The target, a single-stranded DNA-binding protein from Chloroflexota, ends in a phenylalanine, whose ring offered a hydrophobic handle at the tip of a long tail. The starting design, an 88-residue helical minibinder, met both this ring and the strands of the folded core. All structures and verdicts here came from computation, not from measured affinities.

Target: MLEVQLIGNLGQDPEARYTAEGALVVSFPVAATRRWTDRDGQKHEETTWVDVTTWGGLAEVCHQHLTKGRQVFVRGRPEVRAFTRKNGELGAALRVTAEEVIFLGGKPGEKGVQAEAAGEAAPTSADDIPF

Starting design: DIERFFRRAERAIEYYMRRARETGNEEMLMNARKARYLYRQGIETLRRLRELEASGGGDPREIAELRQELRNYMRAIRILLRRARRLQ

Modelled complex:
């Protein structure tokens, strides 16, 4: 199994579509930003864009409650897709099929409905250390 | 109970960061660092919640929101630290 965890902010509102088989798919770009300060005190910032895809009940919850700028935790299966840009340069897209999406921070009404249904597959653990 | 979770999370984060450096386990280090990032946000949220509760005049809706936010941080921290544990 190959799995990733990421924390980032939505770059756009989620978009919904249906497959030929009628399944709901909801997708949104997530910006995962890395920040550090080098030895000279200079601050740096690097952003990785991840295309997050959600299915079924998770997709419904994400589409209903997520908006541009919202911070999320995403756990899921990664895939890298190559493509050719208009200028002929090669690009790569990191895609994640989400198994869990947790809404971080946020506003009153939207926070009251979290992706707990999607988190149903997430492991439950004892409160004891180590986790 | 919430305070106990964050105290235990802090200890686990310290353990996995040390273990990762000792073993050269980059993935374990990354998971522990992400958990530390969320821990710091969770601690600020917890501080705000306790201030509102102590004041006696805190908005019940804001208190409920902060409690939900804390539960979300706790879930994400658990996932990251469990991943770090599996990488031992």
């Amino acid at each position: 199994m190959l799995e990733v965890q990421l924390i980032g902010n939505l770059g756009q509102d989620p978009e919904a579509r249906y497959t030929a088989e009628g399944a709901l798919v909801v997708s949104f770009p997530v910006a995962a930003t890395r920040r550090w300060t080098d030895r000279d005190g200079q601050k740096h910032e690097e952003t990785t864009w991840v295309d997050v895809t959600t299915w079924g009940g998770l997709a419904e919850v994400c589409h209903q409650h997520l908006t541009k700028g919202r911070q999320v935790f995403v756990r899921g299966r990664p895939e890298v897709r190559a493509f050719t840009r208009k200028n002929g340069e090669l690009g790569a897209a990191l895609r994640v099929t989400a198994e869990e999406v947790i809404f971080l921070g946020g506003k009153p009404g939207e926070k009251g409905v979290q992706a707990e249904a999607a988190g149903e597959a997430a492991p439950t653990s004892a409160d004891d250390i180590p986790f | 109970d919430i305070e106990r979770f964050f105290r235990r999370a802090e200890r686990a984060i310290e353990y996995y960061m040390r273990r990762a450096r000792e073993t050269g386990n980059e993935e374990m280090l990354m998971n522990a660092r992400k958990a530390r990032y969320l821990y710091r946000q969770g601690i600020e949220t917890l501080r705000r919640l306790r201030e509102l509760e102590a004041s006696g005049g805190g908005d019940p809706r804001e208190i409920a929101e902060l409690r939900q936010e804390l539960r979300n941080y706790m879930r994400a921290i658990r996932i990251l630290l469990r991943r770090a544990r599996r990488l031992q």

Each mutant was made from the best binder so far, called the template.

## Mutant 1

R75I and I79A altered helix 3, where R75 formed a salt bridge with target E100 and lay against I102 and E116, while I79 rested on target F73. The mutant was a poorer predicted binder and had no reliable pose. Losing charge pairing, hydrophobic cover or both was probably responsible.

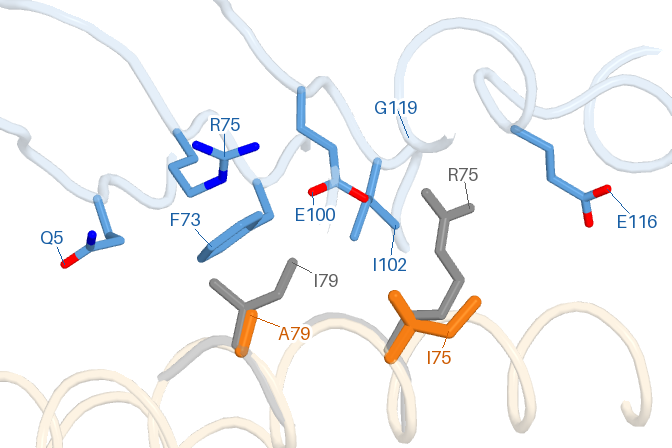
R75I and I79A on the template's pose near target F73, E100 and I102, with old side chains gray, new ones orange and target residues blue. Throughout, dashed lines are the polar contacts of just the one model drawn; only those that persist from model to model count as bonds in the text.

## Mutant 2

Q41W replaced a helix 2 glutamine that only grazed target Q71. A poorer predicted binder resulted. It could not be placed with confidence, perhaps because the indole was too large for this polar spot.

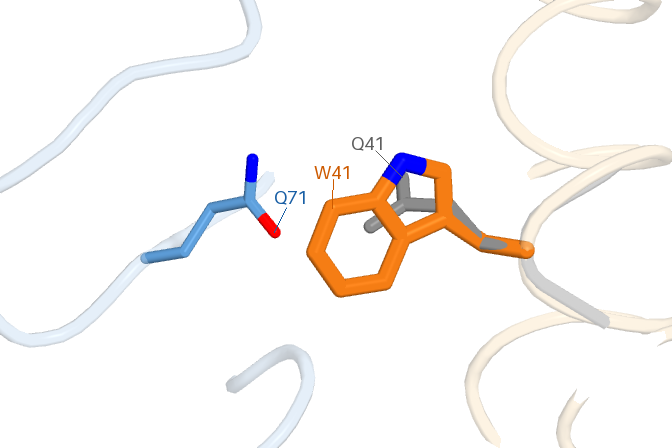
Q41W on the template's pose, beside target Q71.

## Mutant 3

Q68M changed a helix 3 residue that brushed target K111 and Q114, and R75M removed the partner of target E100. This too was a poorer predicted binder, with an uncertain pose. Methionine keeps much of arginine's reach without its charge, again suggesting a role for the salt bridge, although neither R75 mutation was tested alone.

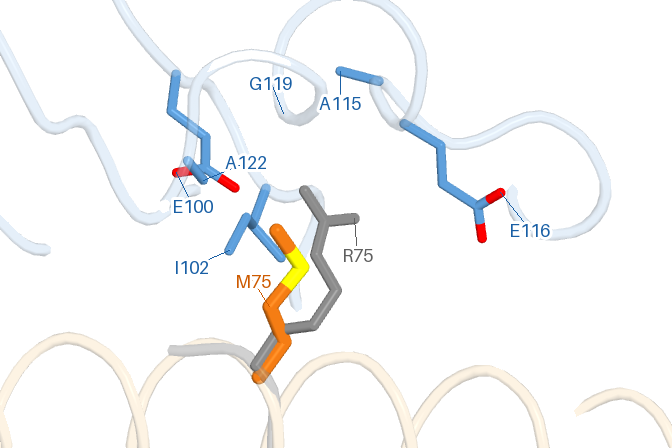
R75M on the template's pose, near target E100, I102 and E116.

## Mutant 4

Q41Y put tyrosine in place of the glutamine near target Q71. The outcome was a poorer predicted binder, and no pose was trustworthy. As with tryptophan, aromatic bulk seemed ill suited here, even with a hydroxyl attached.

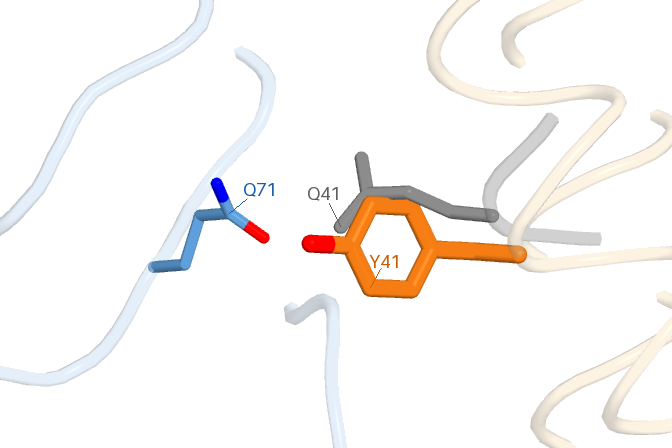
Q41Y beside target Q71.

## Mutant 5

N72D and Y73F changed neighbors on helix 3. N72 lay on target I102 and hydrogen-bonded to Q114 and the F103 backbone, while Y73 leaned on target L104. The pair gave a poorer predicted binder without a dependable pose. Both mutations removed hydrogen-bond donors and N72D added a charge, so either might have been at fault.

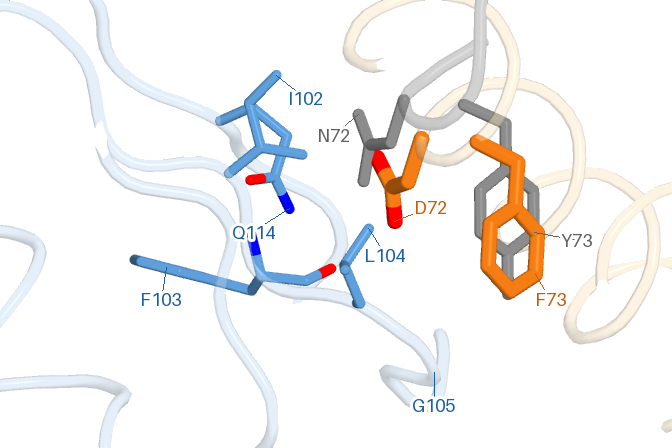
N72D and Y73F near target I102, F103 and L104.

## Mutant 6

E65F placed a ring on helix 3, where glutamate had made no lasting target contact. The mutant was a better predicted binder and became the template. F65 settled on target G106, K107 and P108, whose exposed backbone and proline plausibly suited a flat side chain. The pose also shifted, and binder R8 and E69 gained hydrogen bonds to the target's backbone, so the benefit may have been partly indirect.

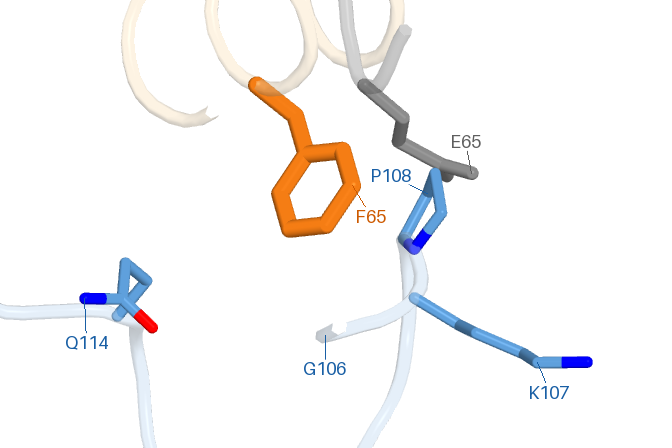
E65F beside target G106, K107 and P108.

## Mutant 7

E62A and R86P lay toward opposite ends of helix 3. E62 skimmed target P108, and R86 had no steady partner. Together they made a poorer predicted binder. Neither new residue engaged the target, and binder R85 left target F131, possibly because proline disturbed the end of the helix.

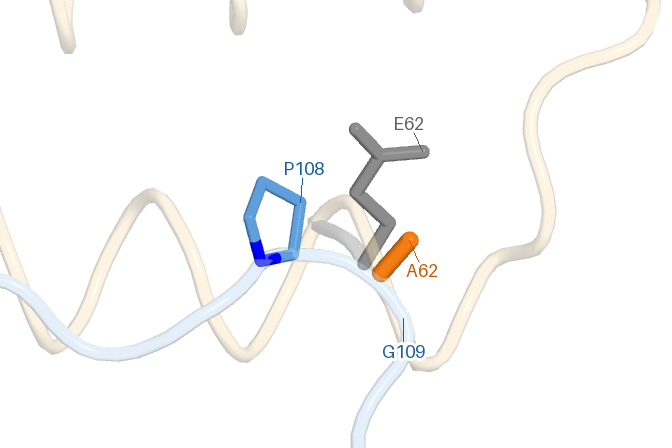
E62A near target P108 and G109.

## Mutant 8

N31G removed a helix 2 side chain that grazed target Q5, and L80K replaced a helix 3 leucine resting on target F73. A far poorer predicted binder emerged, with no credible pose. Glycine may have loosened its helix, or lysine may have brought charge into a hydrophobic patch.

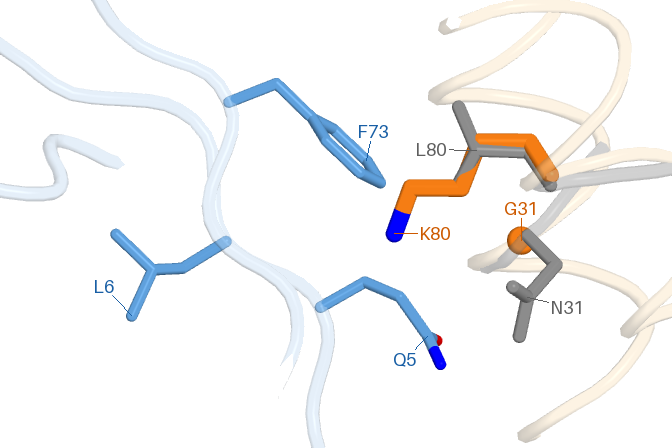
L80K and N31G on the template's pose, near target Q5 and F73.

## Mutant 9

Y37Q replaced a helix 2 tyrosine that covered target I7 and hydrogen-bonded to Q71. E69S, on helix 3, removed a salt bridge to target R70 and hydrogen bonds to the G105 and G106 backbone. The combination proved a better predicted binder and was carried forward. Both new residues made only glancing contact, but binder Q41 now hydrogen-bonded to target Q71, and binder Y73 to the G105 backbone. Smaller side chains may have let these neighbors take over.

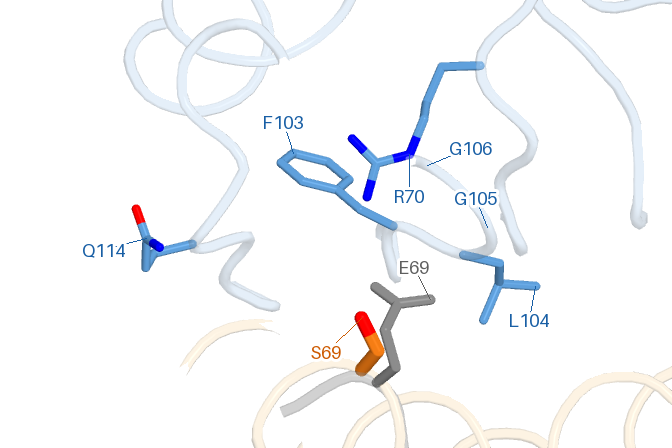
E69S near target R70, G105 and G106.

## Mutant 10

F5L changed a helix 1 residue lying on target I129, and K34M changed one on helix 2 lying on target I7. This better predicted binder became the next template. L5 touched target P123, S125 and I129, M34 spanned target Q5, L6 and I7, and binder Y15 reached target F131. An uncharged chain plausibly suited the nonpolar I7, though the two contributions were not separated.

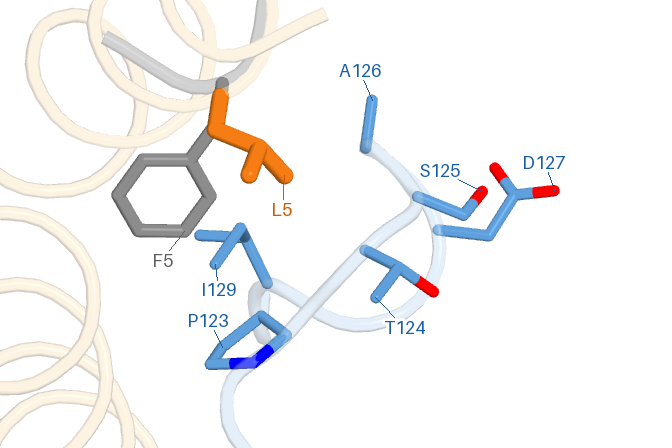
F5L near target P123, S125 and I129.

## Mutant 11

M28L and N31Q both fell on helix 2, where M28 had no stable target contact and N31 just reached target Q5. The result was a better predicted binder, adopted as the template. Q31 hydrogen-bonded to target Q5, presumably helped by its extra methylene, and binder L38 gained contact with target L104. L28 stayed clear, but an indirect contribution remained possible.

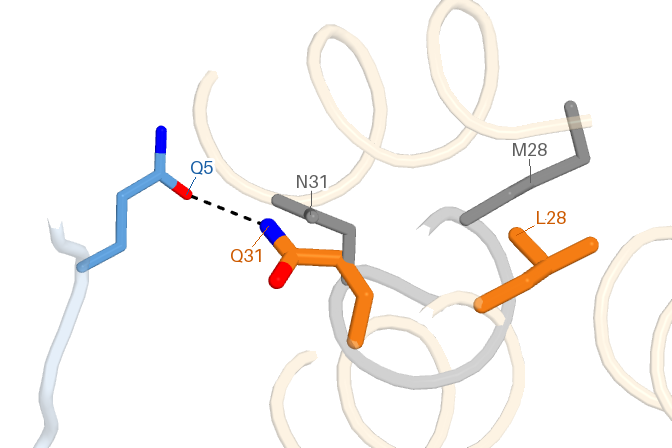
N31Q and M28L, with target Q5.

## Mutant 12

Q37Y restored tyrosine where glutamine lay on target I7, and L81F enlarged a helix 3 residue resting on target P130. The mutant was a far poorer predicted binder. Y37 regained its hydrogen bond to target Q71, but F81 scarcely met P130, and binder L38 and M74 lost target L104 and I129, respectively. Added bulk at either position may have disrupted neighboring packing.

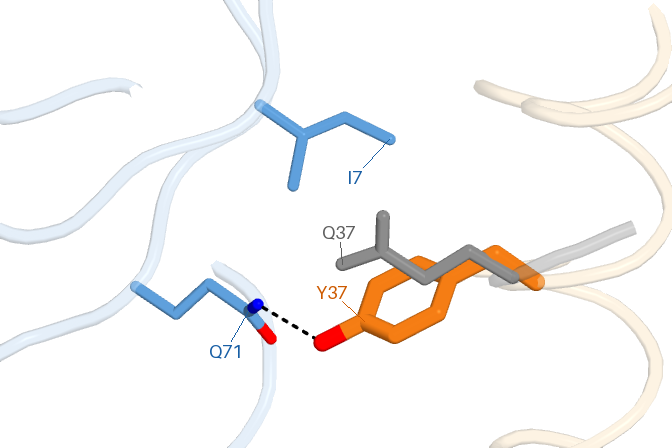
Q37Y beside target I7 and Q71.

## Mutant 13

L80S and R85K changed helix 3 residues lying on target F73 and P130, respectively. This was neither a better nor a poorer predicted binder, so the template stayed. Both new side chains made only marginal contact. Binder M34 and L38 picked up target F73, perhaps compensating for the missing leucine.

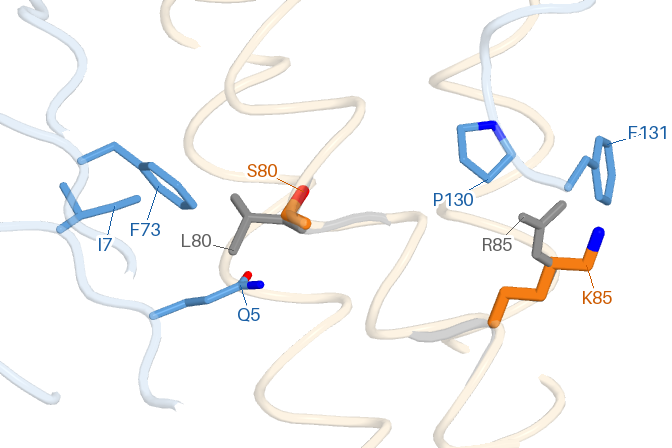
L80S and R85K near target Q5, F73, P130 and F131.

## Mutant 14

L5F and F65E reversed earlier mutations. L5 had touched target T124, S125 and I129, while F65 covered target G106 to P108 and V113. The mutant was about as good a predicted binder, and the template was retained. In a shifted pose, E65 lost contact, F5 met target F131, and helix 1 found other partners along the tail. That rearrangement may have offset the loss of the ring at 65.

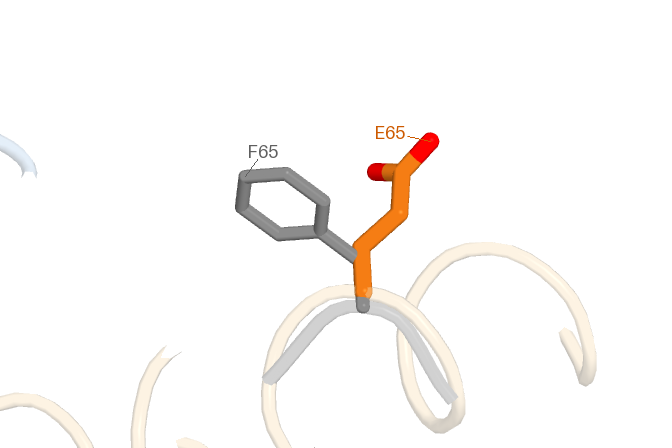
F65E with the old binder laid onto the new pose, where no target residue was close enough to draw.

## Mutant 15

R8K replaced a helix 1 arginine that hydrogen-bonded to the backbone of target A126 and I129 and lay against F131. R85K again altered a contact with target P130. An essentially equivalent predicted binder resulted and was not adopted. K85 made only light contact, but K8 kept the packing and the A126 bond, apparently an adequate substitute.

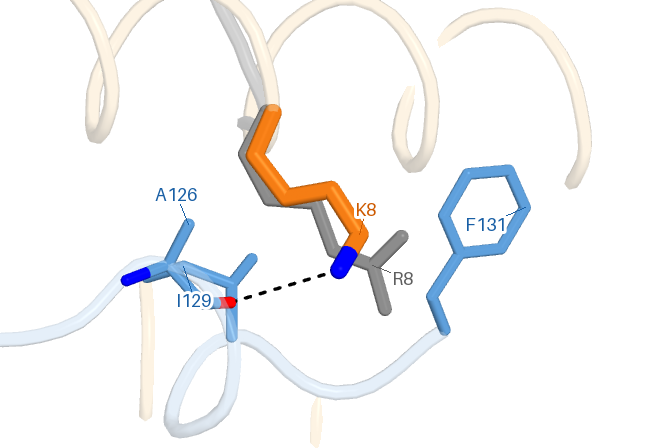
R8K near target A126, I129 and F131.

## Mutant 16

L80Q and L81Y replaced the leucines on target F73 and P130. They produced a far poorer predicted binder. Q80 hydrogen-bonded to target Q5, and Y81 moved onto target I129, which binder M74 lost. Since serine had been tolerated at 80, suspicion fell on another ring at 81, though a long polar chain at 80 might also have hurt.

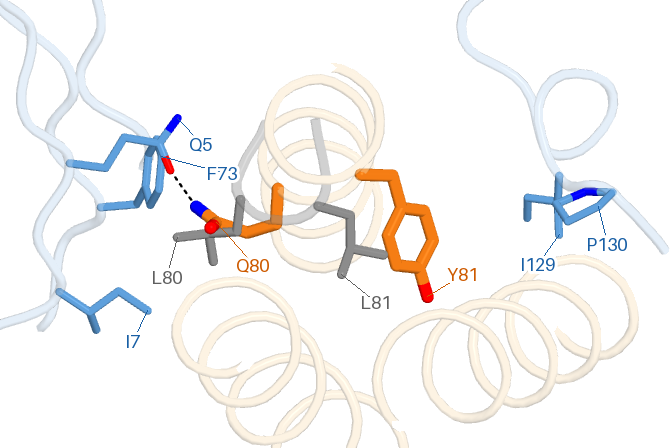
L80Q and L81Y near target Q5, F73, I129 and P130.

## Mutant 17

A9L enlarged a helix 1 alanine that brushed target I129, and L38F enlarged a helix 2 leucine touching target I7 and L104. The mutant was a far poorer predicted binder, and its pose was unresolved. Crowding at either position was a plausible cause.

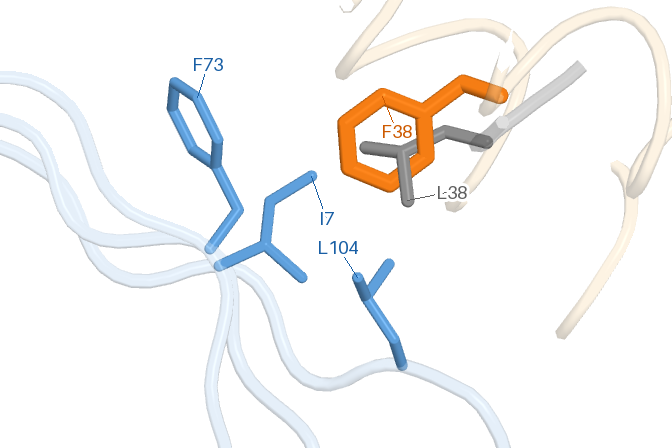
L38F near target I7, F73 and L104.

## Mutant 18

L5F replaced the leucine on target T124, S125 and I129, while R8E reversed the charge of a residue hydrogen-bonded to the tail's backbone. The mutant was a comparable predicted binder, leaving the template unchanged. F5 lay on target I129, and E8 only grazed F131. The contacts did not explain why this loss cost so little.

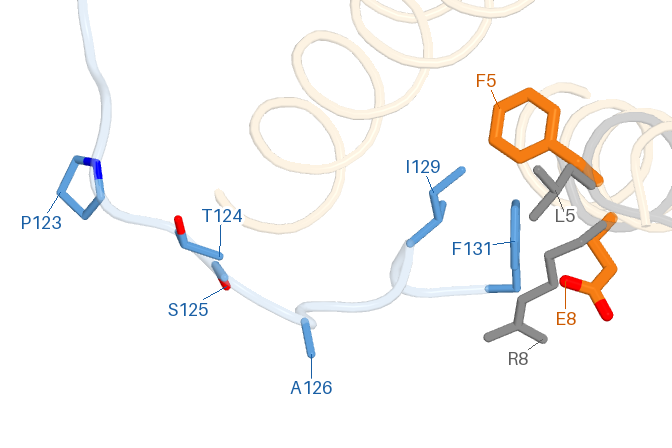
L5F and R8E near target A126, I129 and F131.

## What the predictions favored

Mutant 11 was the best overall, a far better predicted binder than the start, with a confidently modelled interface. It carried F5L, M28L, N31Q, K34M, Y37Q, E65F and E69S.

Final design: DIERLFRRAERAIEYYMRRARETGNEELLMQARMARQLYRQGIETLRRLRELEASGGGDPREIAFLRQSLRNYMRAIRILLRRARRLQ

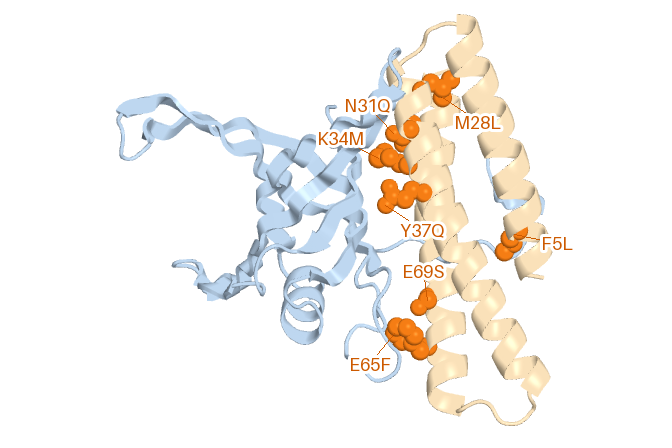
The final complex, with the target pale blue, the binder pale orange and side chains that differ from the start as orange spheres.

Against the target's core, the predictions favored nonpolar side chains of modest size: binder M34 and L38 on target I7, and binder A76 and I79 on target F73. Glutamines at binder 31 and 41 paired with target Q5 and Q71. Binder R75 supplied a positive charge for target E100, and binder N72 and Y73 offered hydrogen bonds to the backbone of target F103 and G105. A ring at binder 65 helped over target G106 to P108, though it was not indispensable.

Along the tail, binder A12, Y15 and Y16 enclosed target F131, binder L81 rested on target P130, and binder R78 and R82 paired with target E120. Binder positions 5, 8 and 85 accepted substitution.

The predictions most clearly disfavored aromatics at binder 41. On evidence from paired mutations only, they also argued against rings at 81, added bulk at 9 or 38, long polar chains at 80, and loss of the charge at 75 or the hydrogen-bond donors at 72 and 73.